The starting design is an 82-residue minibinder that lays its β-strands across a mostly helical face of its target, a peptidase M22 glycoprotease domain protein from Planctomycetota.

Target sequence: MQQELSDSPDRATVLDSLAIEVIGRDGSIALMRGDRLIAARPLDSAARAASSLALEISNLVEEFFPGRAFETLGGISVAVGPGSFTGLRIAVTTAKTLSYALQIPVVAVNSLAAIAELACLNQATPEQPSPTRGSVLVGLSAYRGQVYRGLFSNDRVPEIDLISADQWAAELQRSVGEDAIQGSGCDEAPHLSDEKKMFLMGDRVVFDRVGISISPEQWFGDDEIRAVGVGRIGAAMLQRGETTPAMDLVPDYLRPSAAEEKASGAIK

Starting design: DDDYSRASLSFGRDDDGDPYIRVELYFYRNGNRIRVTLDPYLDGDDVTSIIARISDDDDDETITFYFDDDGNIRREIRYDDD

Predicted complex (target, then binder):
């Protein structure tokens, strides 16, 4: 009985999905066919995502899925946070309402992961398909002077935490000072040299506050449409059935539990 | 036919005279025409609530999403008599 589980047969019948994000002041949307991008649009920069998001979704769907329009969609992907409180409210509420009304699944995508996913697009060329993404460090401004930081590497579980800019700066000074004594083996600056190969994304001001220098070759993502990252991650989650009931979908403002906040003074 | 799927934006006032924005979508699902209305309520540039209404030929649902200052979502689901 080879038909009970059909991991392979669905490659010819892939799922079309809508990806939504309003992580910052502006947002974006994308249409996916499986893991392939069909179209992506930035939202109107007039700062009225509350009025423009659903209109732009309808316009994109009508343009690329004429005839059946929204009926073509088999899933929705949305960045649930961290990010702009107002933007997340609009994006999540729109996604859950459409998921409920269309009776299609919705998936919750981490905002830092969606941004980091864009690094894969910048490294792939026709001459060098599927290059290693390398290490990607994402920084977003957080509530009360803190920073959401995420370190993403191909072969390791992502390290995501909330840290103050001052604590992060202190970490960097300790690491440099401790490595400066030895000239071999430990490499007083090999990870600093490897930081030149690290890609930096998110909010530039975060890295300035921490004291991390940004060389032009390291900074990526300013010209990329973030919904593409949401769509790529979300398509994989939809394929694996890692969905959320529409009415259970909420923004994740990424706050430690009360117990973690009471115990915390440490950095991960 | 020419309204198979569309969206519109309008501005209005509720029964208390307060202004609102209304985003309206029409689409089909299994032969039923579905209307979705999203009415965000603003205080300056902040969104304080969103009222979603989902309608077909037989049923209306109203879902109100309230957002507090800490970002928690409170919701209210109401059904109209039909």
């Amino acid at each position: 009985m080879q038909q009970e589980l059909s991991d392979s047969p669905d490659r010819a019948t892939v799922l079309d999905s809508l990806a939504i994000e309003v992580i910052g002041r502006d947002g974006s949307i994308a249409l996916m066919r499986g893991d392939r991008l069909i179209a992506a649009r930035p939202l109107d920069s007039a700062a009225r995502a509350a009025s423009s998001l659903a209109l732009e979704i309808s316009n994109l769907v009508e343009e690329f899925f004429p005839g059946r329009a929204f009926e073509t969609l088999g899933g929705i992907s949305v960045a649930v946070g961290p990010g702009s409180f107002t933007g997340l409210r609009i994006a999540v509420t729109t996604a859950k309402t459409l998921s409920y009304a269309l009776q299609i699944p919705v998936v919750a995508v981490n905002s830092l992961a969606a941004i980091a996913e864009l690094a894969c697009l910048n490294q792939a060329t026709p001459e060098q398909p599927s290059p290693t993404r390398g290490s990607v460090l994402v920084g977003l401004s957080a509530y009360r002077g803190q920073v959401y930081r995420g370190l993403f590497s191909n072969d390791r579980v992502p390290e995501i935490d909330l840290i103050s800019a001052d604590q992060w700066a202190a970490e960097l000074q300790r690491s440099v000072g401790e490595d400066a004594i030895q000239g071999s083996g430990c490499d007083e600056a090999p990870h600093l040299s490897d930081e030149k190969k690290m890609f930096l994304m998110g909010d530039r001001v975060v890295f300035d506050r921490v004291g991390i220098s940004i060389s032009p070759e390291q900074w990526f993502g300013d010209d990329e449409i973030r919904a593409v990252g949401v769509g790529r991650i979300g398509a994989a989650m939809l394929q694996r059935g890692e969905t959320t009931p529409a009415m259970d979908l909420v923004p994740d403002y990424l706050r430690p539990s009360a117990a973690e906040e009471k115990a915390s003074g440490a950095i991960k | 036919d020419d309204d198979y799927s569309r969206a519109s934006l309008s501005f209005g006032r509720d029964d208390d005279g307060d202004p609102y924005i209304r985003v309206e979508l029409y689409f089909y699902r299994n032969g039923n025409r579905i209307r979705v209305t999203l009415d965000p309520y603003l205080d300056g540039d902040d969104v304080t609530s969103i009222i979603a209404r989902i309608s077909d030929d037989d049923d209306d649902e109203t879902i109100t999403f309230y957002f507090d200052d800490d970002g928690n979502i409170r919701r209210e689901i109401r059904y109209d008599d039909d």

All structures and binding outcomes here come from computational prediction, and none has been measured in the laboratory.

The binder's early strands meet target Ser51, Ala54 and Leu55, and its Phe27 rests against target Phe70, Ala101 and Leu102. Later strands cover the target helix that runs through Arg89, Thr93, Thr97 and Tyr100. Each design below changes the incumbent, the best design so far, and is compared with it.

## Design 1: R75Y

What happens when binder Arg75, on strand 6, becomes tyrosine?

Prediction: The mutation is predicted to strengthen binding greatly. Arginine lies against target Met247 and hydrogen-bonds to its backbone, while tyrosine keeps only the packing. An aromatic ring may suit methionine's nonpolar side chain better. Other contacts shift too: at target Glu62, a salt bridge from binder Arg6 replaces a hydrogen bond from binder Ser5. R75Y is carried forward.

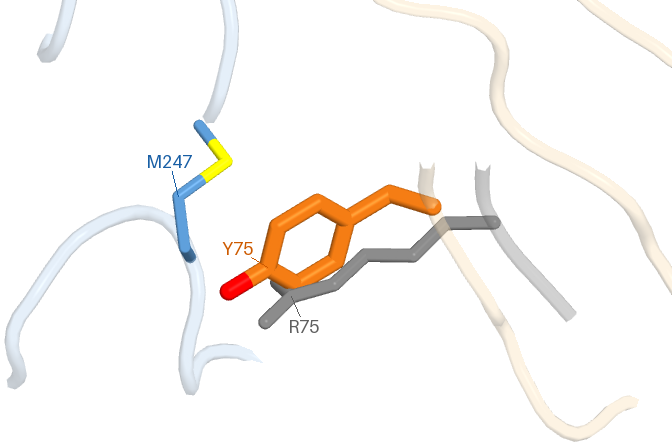
R75Y beside target Met247, with the old side chain gray, the new one orange and target residues blue. Only one of the repeated predictions is pictured each time, with dashes for its possible hydrogen bonds; the text goes by what most predictions agree on, which may be fewer bonds.

## Design 2: I21V

Does shortening binder Ile21, on strand 2, to valine matter?

Prediction: Binding is predicted to weaken. Both side chains touch target Ser51, so the local contact does not explain it. Farther away, binder Arg6 loses its salt bridge to target Glu62, and binder Asn30 its backbone hydrogen bond to target Glu71. Ile21 stays.

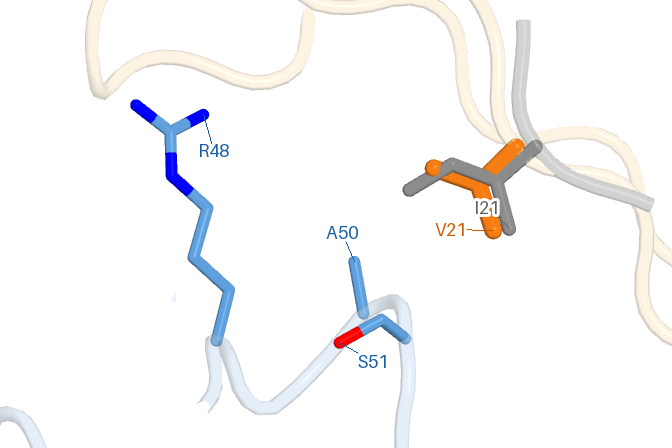
I21V with target Arg48, Ala50 and Ser51.

## Design 3: R6Y

How does tyrosine fare in place of binder Arg6, on strand 1?

Prediction: This swap is predicted to weaken binding. Arginine packs against target Glu62 and pairs with its charge, whereas neutral tyrosine only grazes target Ser58 and Glu62. Losing the salt bridge with nothing in exchange is the likely cost. The incumbent stands.

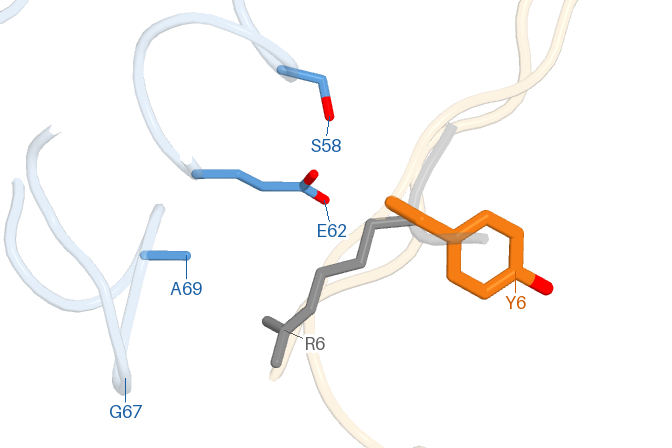
R6Y with target Ser58, Glu62, Gly67 and Ala69.

## Design 4: P40H

What follows from replacing binder Pro40, on strand 3, with histidine?

Prediction: Histidine is predicted to strengthen binding. Proline contacts target Ala50, and histidine meets target Ser51 instead. Binder Leu9 shifts from target Ser51 to Ser52, and binder Ser5 takes over from Arg6 at target Glu62. The polar ring may suit serine, or removing proline may let the strand settle differently. P40H joins R75Y in the incumbent.

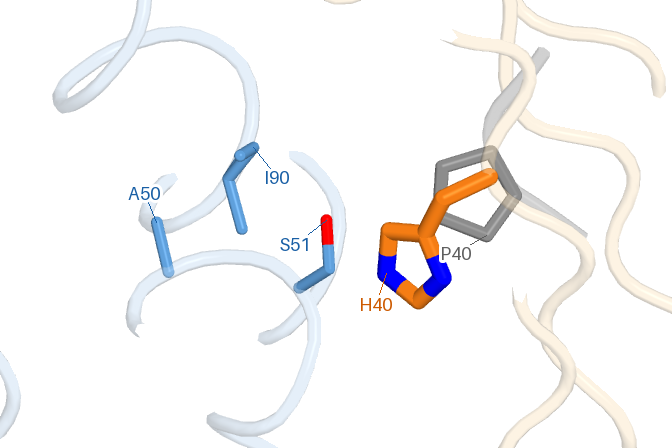
P40H with target Ala50, Ser51 and Ile90.

## Design 5: V23I

What does enlarging binder Val23, on strand 2, to isoleucine do?

Prediction: Predicted binding stays about the same. Either residue packs against target Ala54 and Leu55, so the added carbon finds no new partner. Binder Gly44 and Asp45 gain polar contacts with target Arg48, perhaps offsetting losses at target Glu62 and Ser52. Val23 is retained.

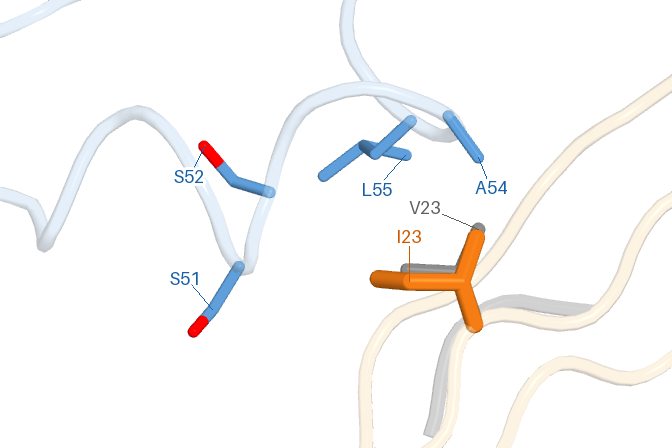
V23I with target Ser51, Ser52, Ala54 and Leu55.

## Design 6: F67L

How does leucine compare with binder Phe67, on strand 5?

Prediction: Little change in binding is expected. Both lie against target Arg89, which suggests that this contact needs a nonpolar surface but not necessarily a ring. The incumbent keeps phenylalanine.

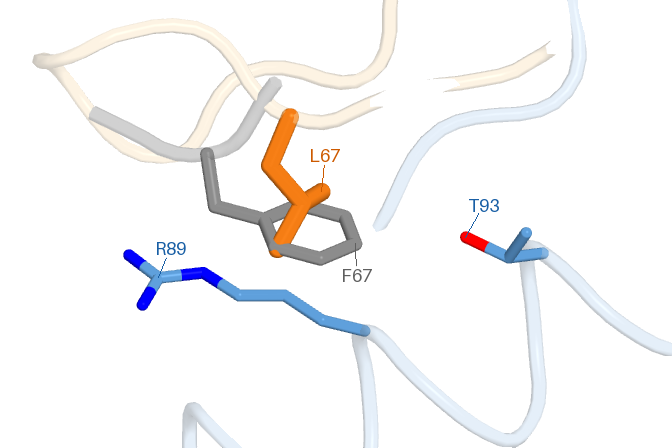
F67L with target Arg89 and Thr93.

## Design 7: A52R

What if binder Ala52, on strand 4, becomes arginine?

Prediction: The mutation is predicted to weaken binding sharply. Alanine sits against target Thr97, but arginine finds no lasting target contact. A long, charged side chain probably fits poorly where strand and helix come this close. Packing at target Arg48, Ser52 and Glu62 also suffers. Ala52 stays.

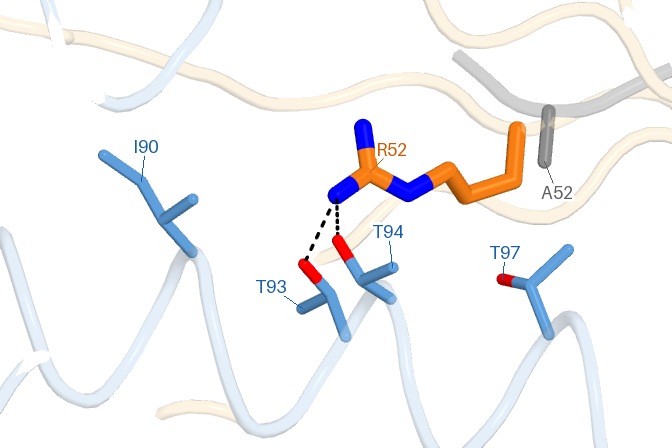
A52R with target Ile90, Thr93, Thr94 and Thr97.

## Design 8: F65A

What is the effect of alanine in place of binder Phe65, on strand 5?

Prediction: Alanine is predicted to weaken binding. The phenyl ring spans target Thr93 and Lys96, while a methyl group scarcely reaches Thr93. Binder Tyr75 picks up contact with target Lys96, apparently too little to compensate. The mutation is dropped.

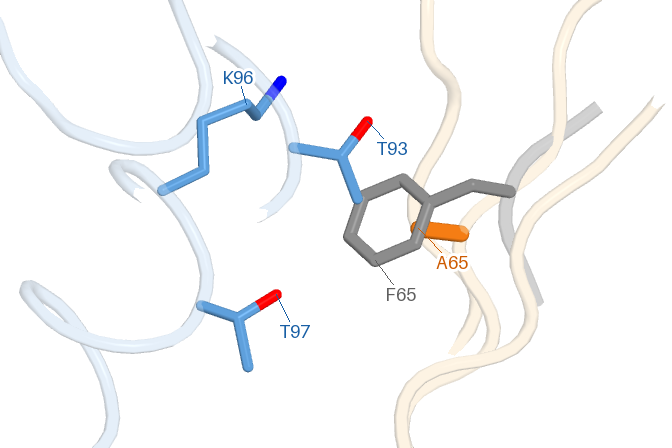
F65A with target Thr93, Lys96 and Thr97.

## Design 9: D45Y

How does binding respond when binder Asp45, in a loop, becomes tyrosine?

Prediction: Modelled binding holds roughly level. Aspartate has no consistent target partner, and tyrosine merely brushes target Thr86, so the ring seems to add little interface. The incumbent is unchanged.

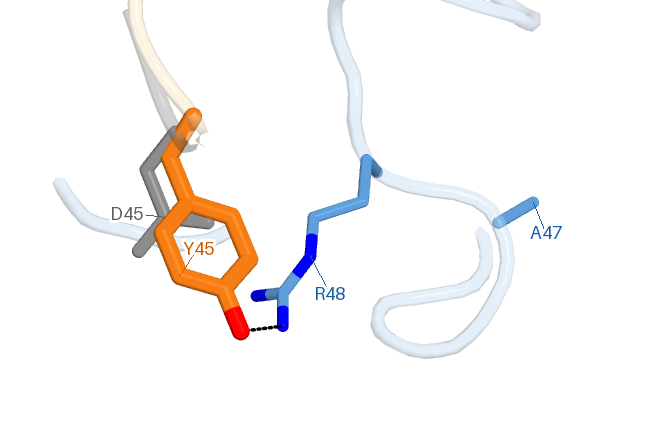
D45Y with target Ala47 and Arg48.

## Design 10: N30H

What comes of putting histidine at binder loop residue Asn30?

Prediction: Binding is predicted to remain much as it is. Asparagine lightly touches target Glu71, and histidine hydrogen-bonds to it through the binder backbone. Losses elsewhere, including hydrogen bonds to target Glu62 and Arg89, may cancel that gain. Asn30 remains.

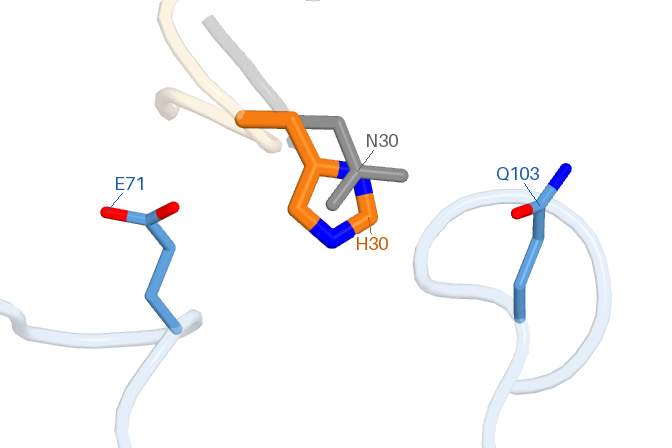
N30H with target Glu71 and Gln103.

## Design 11: V36S

Does it matter if binder Val36, on strand 3, becomes serine?

Prediction: Serine is predicted to weaken binding. Valine skims target Thr97 and Ala101, and serine only Thr97. Such faint contacts explain little, but valine favors strands and may also support the surrounding nonpolar packing better than a small polar residue. Val36 is kept.

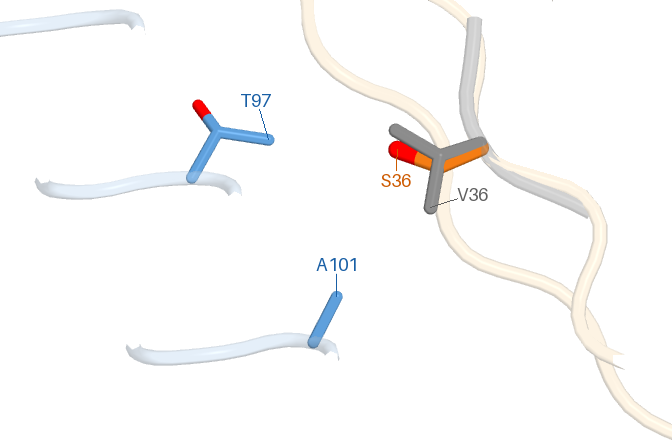
V36S with target Thr97 and Ala101.

## Design 12: D56T

What happens when binder Asp56, in a loop, changes to threonine?

Prediction: No appreciable shift in binding is predicted. Neither residue holds a contact with the target, which probably explains why removing the charge matters so little. The incumbent stands.

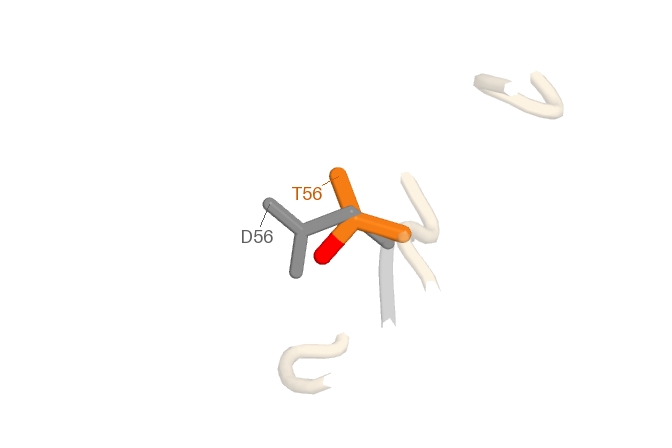
D56T, with no target residue near enough to draw.

## Design 13: R6S

How does serine fare at binder Arg6, on strand 1?

Prediction: Computed binding is essentially unchanged. In this incumbent, arginine only grazes target Glu62, and serine makes no steady contact. Unlike R6Y, this mutation has no salt bridge to remove, which may account for the different outcome. Arg6 stays.

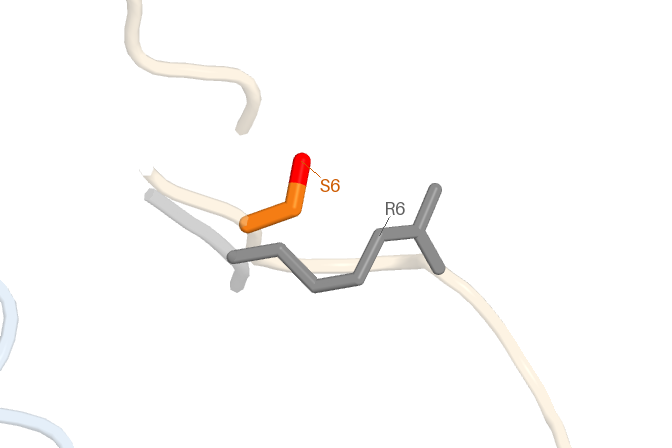
R6S, with no target residue close enough to show.

## Design 14: F65S

What does serine do in place of binder Phe65, on strand 5?

Prediction: Binding is predicted to weaken. The ring's packing against target Thr93 and Lys96 shrinks to a light touch on Thr93, and binder Asp68 loses its backbone hydrogen bond to target Arg89. Since alanine also fares worse, lost bulk is a likelier cause than added polarity. Phe65 is retained.

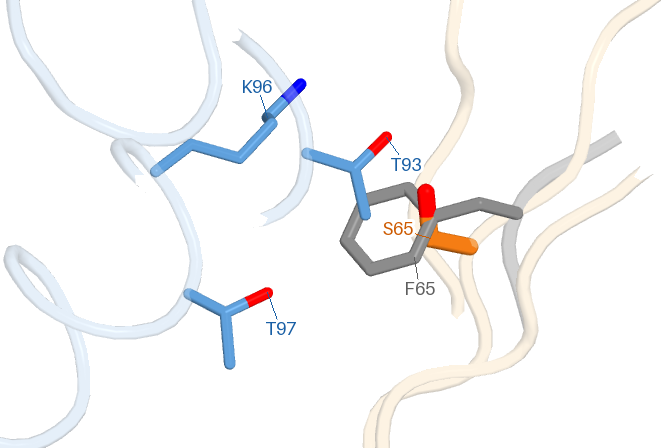
F65S with target Thr93, Lys96 and Thr97.

## Design 15: D68M

What if binder Asp68, on strand 5, becomes methionine?

Prediction: The mutation leaves predicted binding about level. Aspartate hydrogen-bonds to target Arg89 through its own backbone, while methionine makes only glancing contact there. That bond appears dispensable, and the incumbent stays as it is.

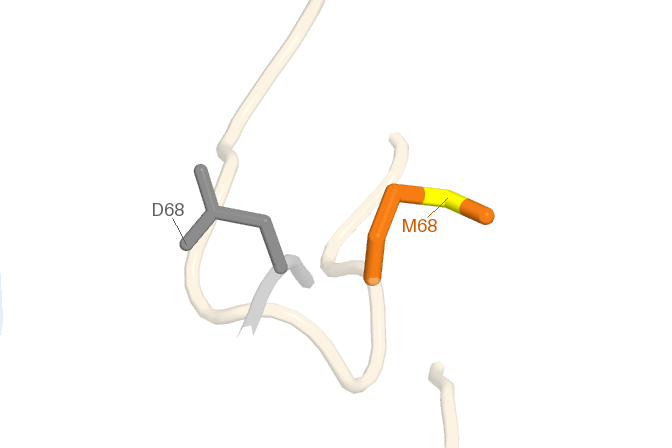
D68M, with the old binder overlaid on the new pose and no target residue near enough to draw.

## What the predictions favor

The best design carries R75Y and P40H and is predicted to bind far more strongly than the start, with a confidently modelled interface.

Final design: DDDYSRASLSFGRDDDGDPYIRVELYFYRNGNRIRVTLDHYLDGDDVTSIIARISDDDDDETITFYFDDDGNIRYEIRYDDD

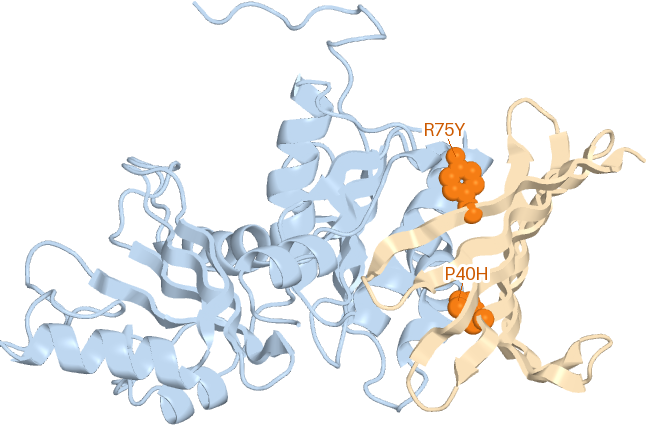
The final complex, with the target pale blue, the binder pale orange and the side chains from R75Y and P40H as orange spheres.

The predictions favor a largely nonpolar sheet fitted closely to the target's helices. Along target Thr93, Lys96 and Thr97, the binder does best with a bulky residue at 65, a small one at 52, and valine rather than serine at 36. Near target Ser51, binder His40 is preferred to proline and Ile21 to valine. Against target Met247, binder Tyr75 gives the largest predicted gain. Binder Phe27, Ile50, Ile54 and Glu61 also line the interface, but their alternatives are untested.

Similar hydrophobic residues are tolerated at binder positions 23 and 67, and the loop mutations at 30, 45 and 56 make little difference. The predictions argue against putting a long, charged side chain at 52, shrinking Phe65, or removing a polar contact with target Glu62 when nothing is gained in return.